The target is a two-component response regulator from Cytophagales.

Target sequence: MKKLNSILLVDDDAICSWINRVMLEEMKVAQTVACINDGKSAIEYLQNGCCNPDATPNACPDLIFLDLNMPGVDGFEVLEKLRETKGCESFSAEKIVVLTTSMHQKDLEKANNYNVYGYLIKPLTEAKINGILEGFMERLQQKNSEQKEKPNNTLPPDRHSTDRPAGAVNPLKENKLK

Starting minibinder: SNFSDAQLDSMAKQLIKRYSREEIVELANAVAKVPLSEKTRKQLIRLAKKLEALIPKSDEVFRRDLKDFLRALNEKHQ

This is the structural model for those sequences.
């Protein structure tokens, strides 16, 4: 399996973060795994790495696991702040997998509005991580098709409305892979 | 990563405070299925022993599940 360059884990629970970091590192799915334990620090980290044109090419994580339930700035506030930030217009939440402890329907509906890649019910397991990575790696490989025909860098038209489906990946269906 | 005994004590107390019995067992089962380095396995055994010391003796099911986890970690070591 090809390795990602970096995974970011955002979760206020230091013990859960350590266990999840250990699991990701031992599975050897990324060259680095970083942990951030609060939403404010996560916003700053992502703004500096993903939304700053002066950032180095690898400063933005390839995949982000974002806990929804954090004190202070929660996971939804992280998503919203990144969406509002000047200079982050090109940041795609499609590299974010949200983490939750339960299947609250209001939270699932709210998460769908941000076009995140998917979501998982904690705890992370090897099976859940592999299920996410299988589809995620396929999406990264589509990079070849954008260079194949024409030298224009045309992205699919961005929709300002939120009526589009959750893309090709439905976050609600991916948590069924227990 | 090498944790001090004081750090492991704090970690075990936070686990008990923040998680239900069922959630801790589910987390233990998930981590036990991943191939672990010897260093990581030893740290998890130390943490589980600290956790075992905090569990009420009347909670026989939780204590049994934790002993099973410790046995699984020790038996994968060759």
């Amino acid at each position: 399996m090809k390795k990602l360059n970096s995974i970011l884990l955002v979760d206020d629970d230091a013990i859960c973060s350590w266990i999840n970091r250990v699991m990701l590192e031992e599975m050897k799915v990324a060259q680095t795994v970083a942990c951030i334990n609060d939403g404010k620090s996560a916003i700053e980290y992502l703004q500096n790495g993903c939304c700053n044109p002066d950032a180095t090419p690898n400063a933005c994580p390839d995949l982000i696991f974002l806990d929804l339930n954090m004190p202070g700035v929660d996971g939804f506030e992280v998503l919203e702040k990144l969406r509002e930030t000047k200079g982050c217009e090109s940041f795609s939440a499609e590299k974010i997998v949200v983490l939750t402890t339960s299947m609250h329907q209001k939270d699932l509906e709210k998460a769908n509005n941000y076009n995140v890649y998917g979501y998982l019910i904690k705890p992370l397991t090897e099976a859940k991580i592999n299920g996410i990575l299988e589809g995620f790696m396929e999406r990264l490989q589509q990079k070849n098709s954008e260079q194949k025909e024409k030298p224009n860098n045309t992205l699919p038209p961005d929709r300002h409305s939120t009526d589009r489906p959750a893309g090709a990946v439905n976050p609600l269906k991916e948590n069924k892979l227990k | 990563s090498n944790f001090s005994d004081a750090q492991l004590d704090s970690m075990a107390k936070q686990l008990i405070k923040r998680y239900s019995r069922e959630e801790i067992v589910e987390l233990a089962n998930a981590v036990a299925k991943v191939p672990l380095s010897e260093k990581t396995r030893k740290q998890l055994i130390r943490l589980a022993k600290k956790l075992e010391a905090l569990i009420p003796k009347s909670d026989e099911v939780f204590r049994r599940d934790l002993k099973d986890f410790l046995r699984a970690l020790n038996e994968k070591h060759q």

All structures and binding effects here are computational predictions, not measurements.

The first swap, Leu27Asn in the binder's second helix, is expected to weaken the complex. Neither the start nor this mutant docks reliably, so contacts can't explain the loss. Leu27 stays.

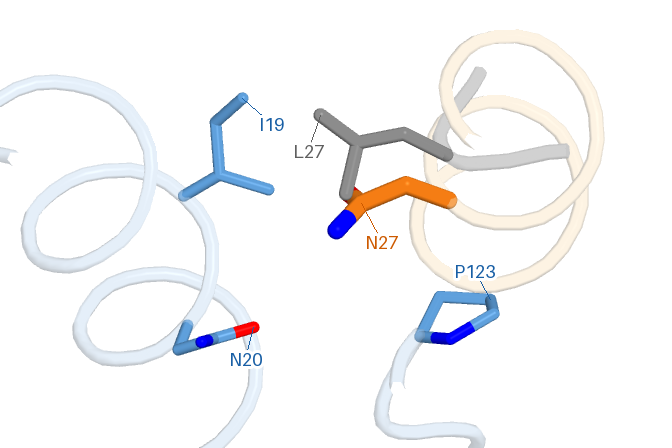
Leu27Asn near target Ile19, Asn20 and Pro123, with the old side chain gray, the new one orange and target residues blue. In every panel, a dashed line is a polar contact in that particular model; a bond that most other predictions lack is treated as absent in the text.

With Phe3Leu in the N-terminal loop and Gln43Ser in helix 3, predicted affinity stays about the same. Both shrink a side chain, and the binder still has no settled placement. Neither is kept.

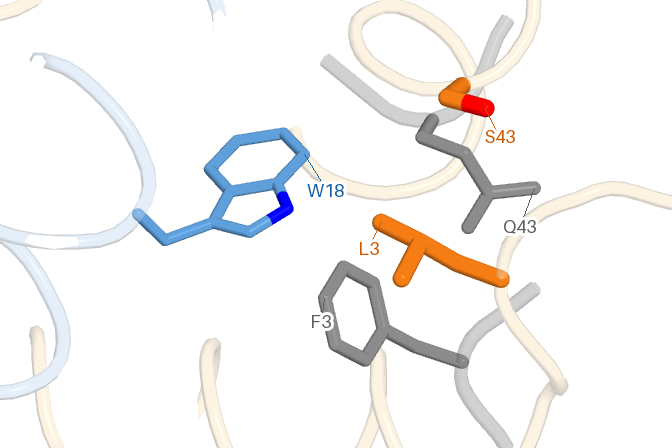
Phe3Leu and Gln43Ser with target Trp18.

The modelled complex bearing Phe3His, Lys33Pro and Leu47Thr is likely looser than with the running best. Docking remains uncertain. Proline and threonine could destabilize helices 2 and 3, respectively, but that is only a guess from general chemistry.

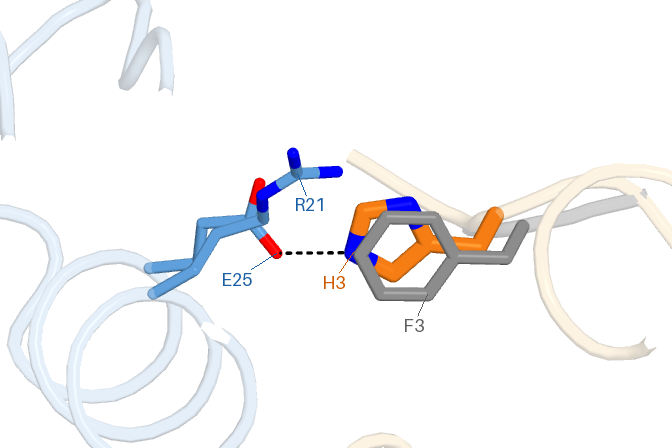
Phe3His near target Arg21 and Glu25, with the old binder laid onto the new pose.

Met11Arg, in helix 1, is expected to weaken binding. It puts a charge in place of a flexible hydrophobic side chain, though there are no trustworthy contacts to interpret.

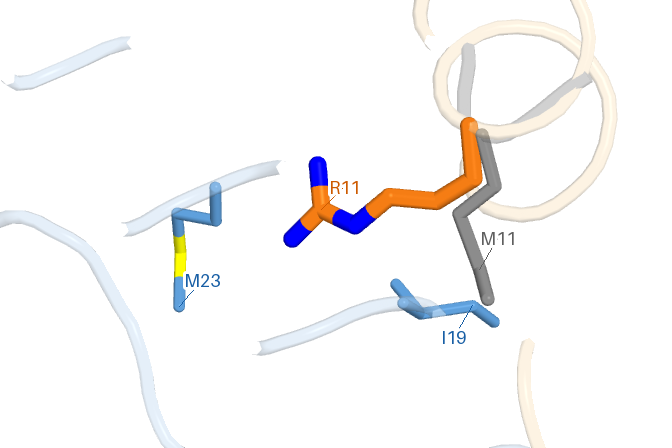
Met11Arg near target Ile19 and Met23, with the old binder superimposed on the new pose.

Given Leu15Lys in helix 1 and Leu36Ile in the loop after helix 2, predicted affinity drops. The binding mode is again unresolved, and the two effects can't be separated.

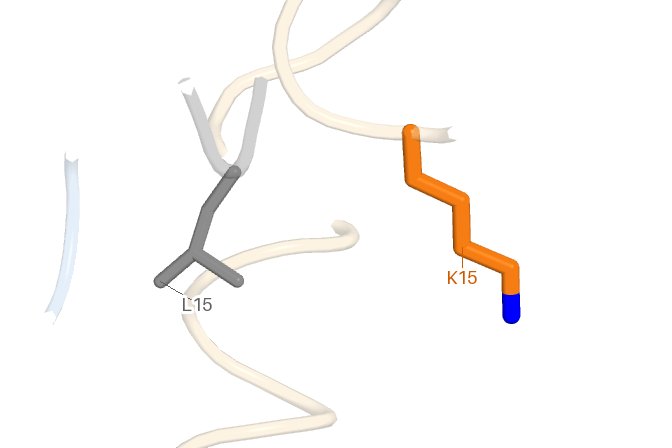
Leu15Lys, with the old binder overlaid on the new pose and no target residue close enough to draw.

The complex with Leu27Lys is predicted to be looser than with the running best, still the starting design. It has no dependable placement either, but two unfavorable polar replacements suggest that position 27 prefers a hydrophobic residue.

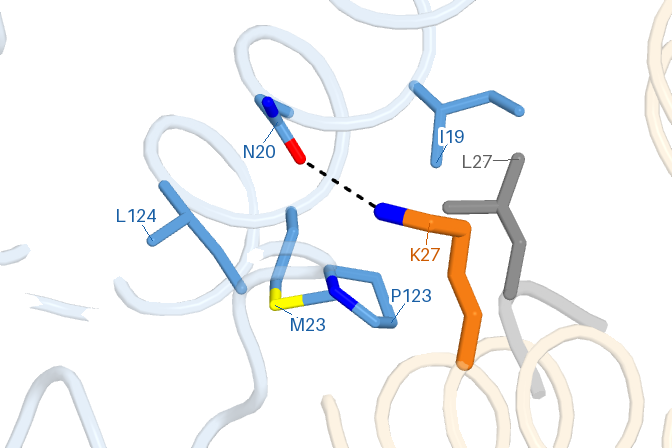
Leu27Lys near target Ile19, Asn20, Met23 and Pro123.

Ser1Asp at the N-terminus and Leu44Phe in helix 3 are together expected to strengthen the complex. A defined interface now appears: Asp1 forms a salt bridge with target Arg21, and Phe44 rests against target Trp18 and Ile19. An aromatic ring plausibly covers that hydrophobic patch better than leucine, although either swap could be responsible. Both carry forward.

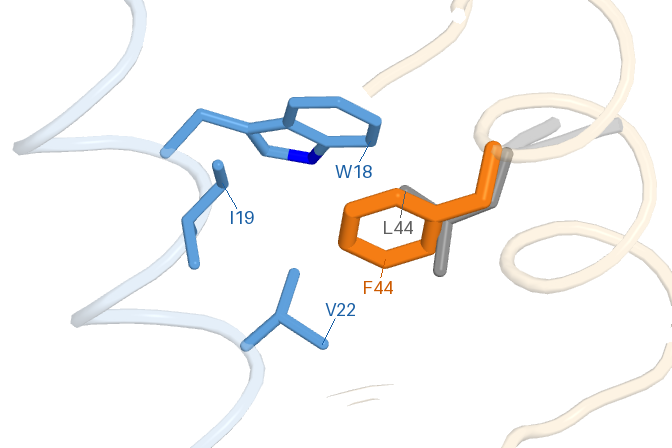
Leu44Phe with target Trp18, Ile19 and Val22.

With Lys33Gly at the end of helix 2, predicted affinity rises sharply. Lys33 has no consistent partner, and Gly33 only grazes target Glu126. The main changes are nearby: binder Val34 now meets target Met27, and binder Leu36 and Thr40 settle against target Glu26, while binder Arg18 loses its packing with target Asp13. Glycine allows backbone angles that other residues disfavor, so it may let the following loop lie closer to the target. This mutant becomes the running best.

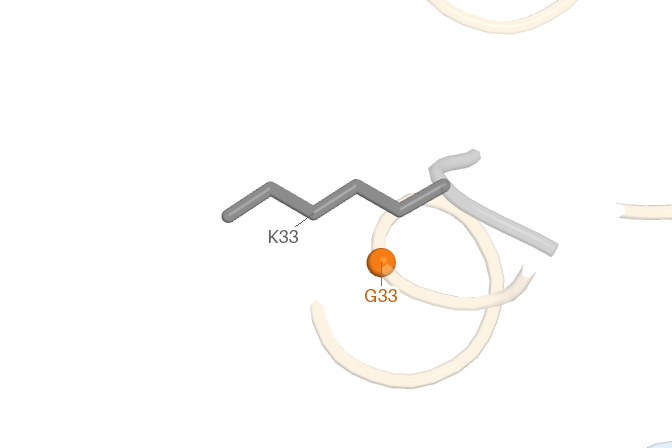
Lys33Gly, with no target residue near enough to draw.

The modelled complex bearing Phe44His is likely far looser than with the running best. Phe44 contacts target Trp18, Ile19 and Val22, whereas with histidine the binder no longer docks convincingly. Since this is a lone swap, it is good evidence that a smaller, polar ring doesn't suit the patch. Phe44 stays.

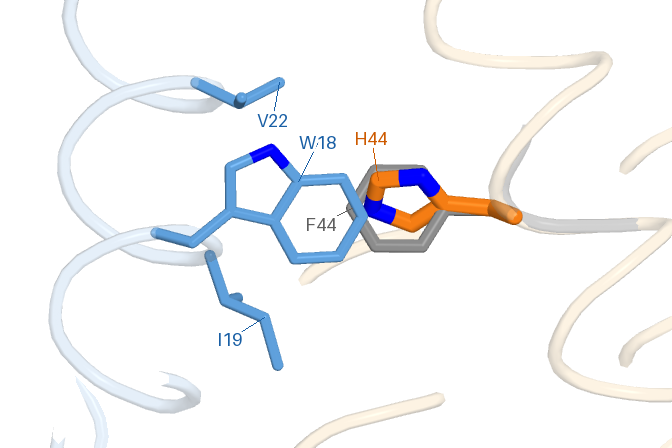
Phe44His laid onto the earlier design's pose, with target Trp18, Ile19 and Val22.

Phe3Met, Gln14Glu and Phe44Trp are expected to weaken the complex greatly. Binder position 3 still touches target Trp18, and position 14, in helix 1, still touches target Ile15. Trp44 keeps target Trp18 and Ile19 but loses Val22. The larger ring may fit poorly, or Glu14 may be repelled by target Asp12 and Asp13. None is kept.

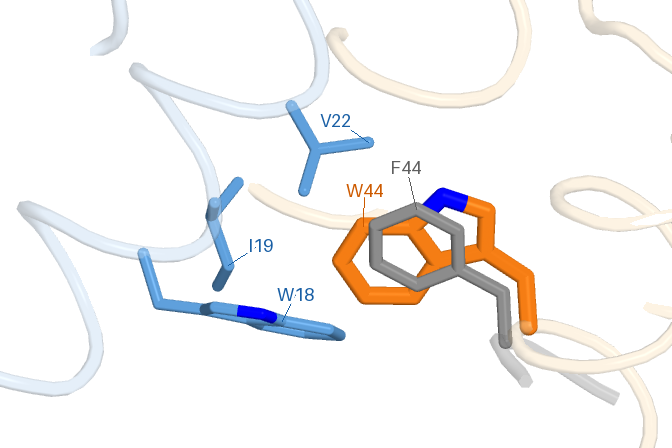
Phe44Trp with target Trp18, Ile19 and Val22.

With the loop swaps Tyr19His and Pro35Lys, plus Thr40Asn in helix 3, predicted affinity increases. His19 preserves tyrosine's hydrogen bond to target Asp13 but gives up packing against Asp13 and Cys16. Position 35 stays peripheral, brushing target Glu26 and no longer Glu126. Asn40 still contacts target Val22 and hydrogen-bonds to Glu26, though it stops packing against the latter.

Elsewhere, binder Val34 loses target Met27, but binder Arg18 gains a salt bridge to target Asp12 and packs against Asp13 again. Perhaps the smaller neighbor at 19 gives arginine better access to this acidic loop. All three swaps carry forward, their separate contributions unknown.

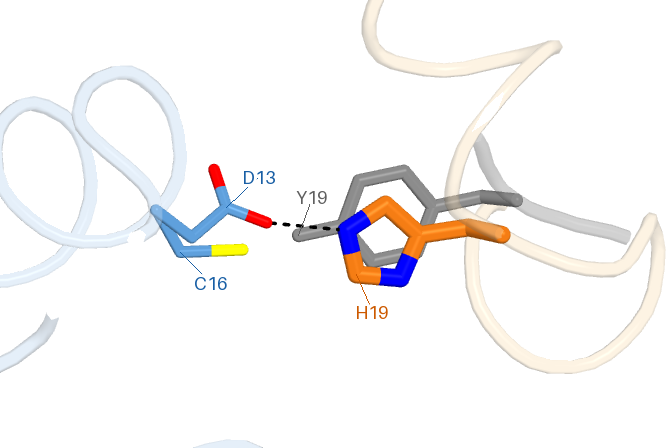
Tyr19His with target Asp13 and Cys16.

The complex bearing Leu15Tyr, Gly33Asn and Val34Arg is predicted to be much looser than with the running best. Tyr15 adds target Asp13 and Cys16 to leucine's contact with Ile15. In the loop, Arg34 keeps target Met23, adds Met27 and forms a salt bridge with Glu126, while Asn33 finds no steady partner.

The surrounding contacts shift, too. Binder Leu8 picks up target Trp18, binder Met11 trades Trp18 for target Ala14, and binder Leu27 reaches target Ile19. Binder Gln14 and Arg18 lose their packing against target Ile15 and Asp13, respectively. Disturbing helix 1 or removing the glycine may cost more than the new contacts repay, and the mutant is dropped.

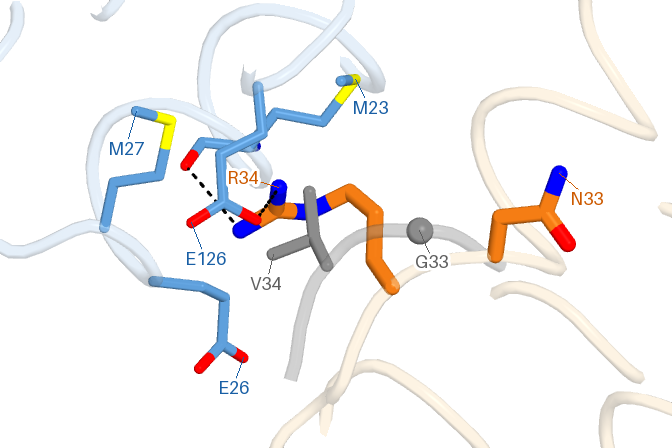
Val34Arg and Gly33Asn with target Met23, Glu26, Met27 and Glu126.

Glu26Asp and Leu27Ile, both in the binder's second helix, are expected to leave binding essentially unchanged. Asp26 lies against target Pro123 as the glutamate does, and position 27 shifts from target Cys16 to Ile19. Preserving charge and hydrophobicity probably explains the tolerance. The running best stands.

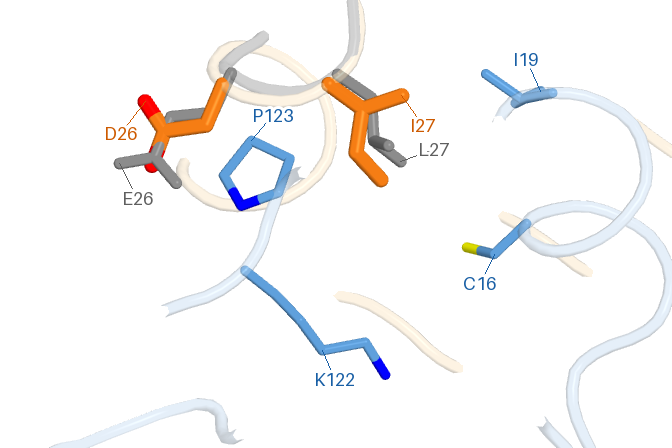
Leu27Ile and Glu26Asp with target Cys16, Ile19, Lys122 and Pro123.

Given Leu27His, Gly33Tyr and Asn40Arg, predicted affinity decreases. His27 keeps target Cys16 and adds Pro123, while Tyr33, like glycine, only skims target Glu126. Arg40 retains target Val22 and replaces asparagine's hydrogen bond with packing and salt bridges to target Glu25 and Glu26. Binder His19 gains target Cys16, but binder Leu36 loses target Glu26. The salt bridges may not offset a polar residue at 27 and the loss of glycine. None is kept.

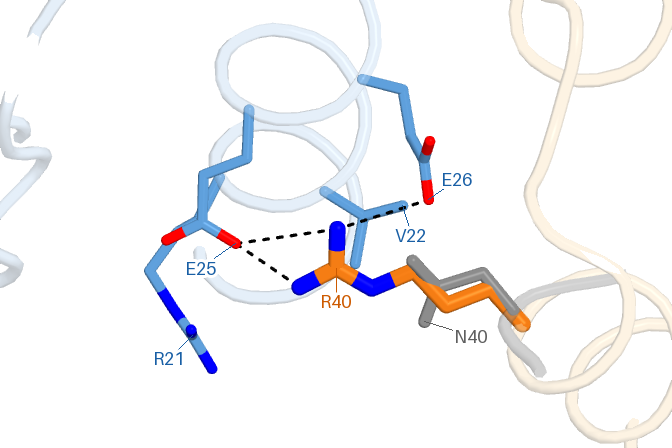
Asn40Arg with target Arg21, Val22, Glu25 and Glu26.

The modelled complex with Ala30Tyr and Leu36Lys is likely far looser than with the running best. Ala30, in helix 2, sits against target Met23 and Thr125, and Leu36 against target Glu26, but the mutant has no reliable docking. Tyrosine may be too big for alanine's space, though lysine could also be to blame.

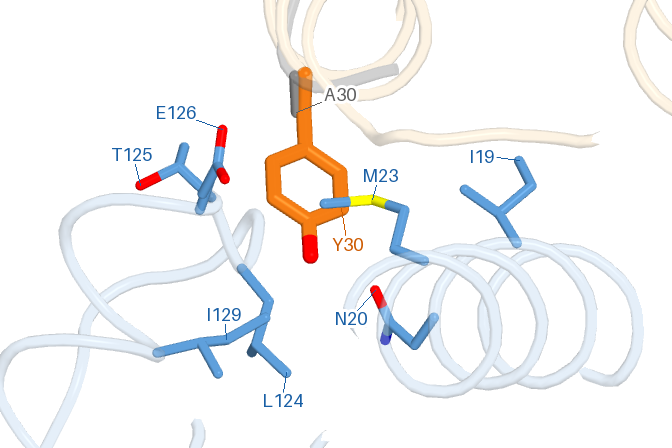
Ala30Tyr laid onto the earlier design's pose, near target Ile19, Met23, Leu124 and Thr125.

The best design overall carries Ser1Asp, Tyr19His, Lys33Gly, Pro35Lys, Thr40Asn and Leu44Phe. It has a confidently modelled interface and is predicted to bind far better than the start.

Final sequence: DNFSDAQLDSMAKQLIKRHSREEIVELANAVAGVKLSEKNRKQFIRLAKKLEALIPKSDEVFRRDLKDFLRALNEKHQ

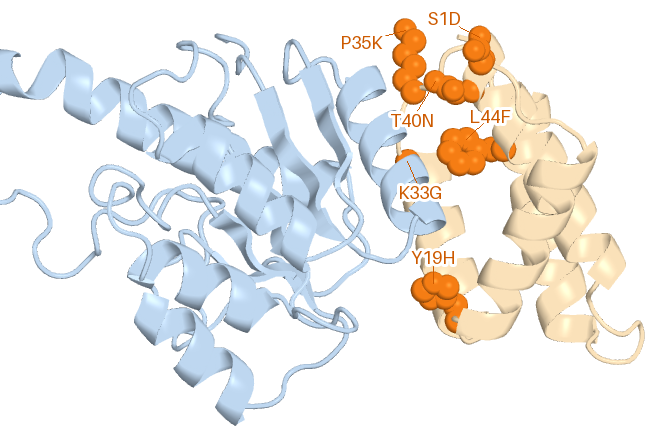
The final complex, with the target pale blue, the binder pale orange and side chains that differ from the start as orange spheres.

For this target, the predictions favor hydrophobic coverage of the helix running through its Ile15, Trp18, Ile19, Val22 and Met23. Binder Phe44 is central, supported by Phe3, Met11, Leu15, Val34 and leucine or isoleucine at 27. They also favor small binder residues at two spots: alanine at 30, against target Met23 and Thr125, and glycine at 33, where helix 2 ends.

The target's acidic edges take polar partners. Binder Arg18 pairs with target Asp12 and Asp13, binder His19 hydrogen-bonds to that same Asp13, and binder Ser37 and Asn40 hydrogen-bond to target Glu26.

The predictions argue against histidine at binder position 44 and polar residues at 27. Less certainly, because these came in combinations, they disfavor tryptophan at 44, bulk at 30 and replacing Gly33. Extra salt bridges don't assure a predicted gain when existing packing is lost along the way.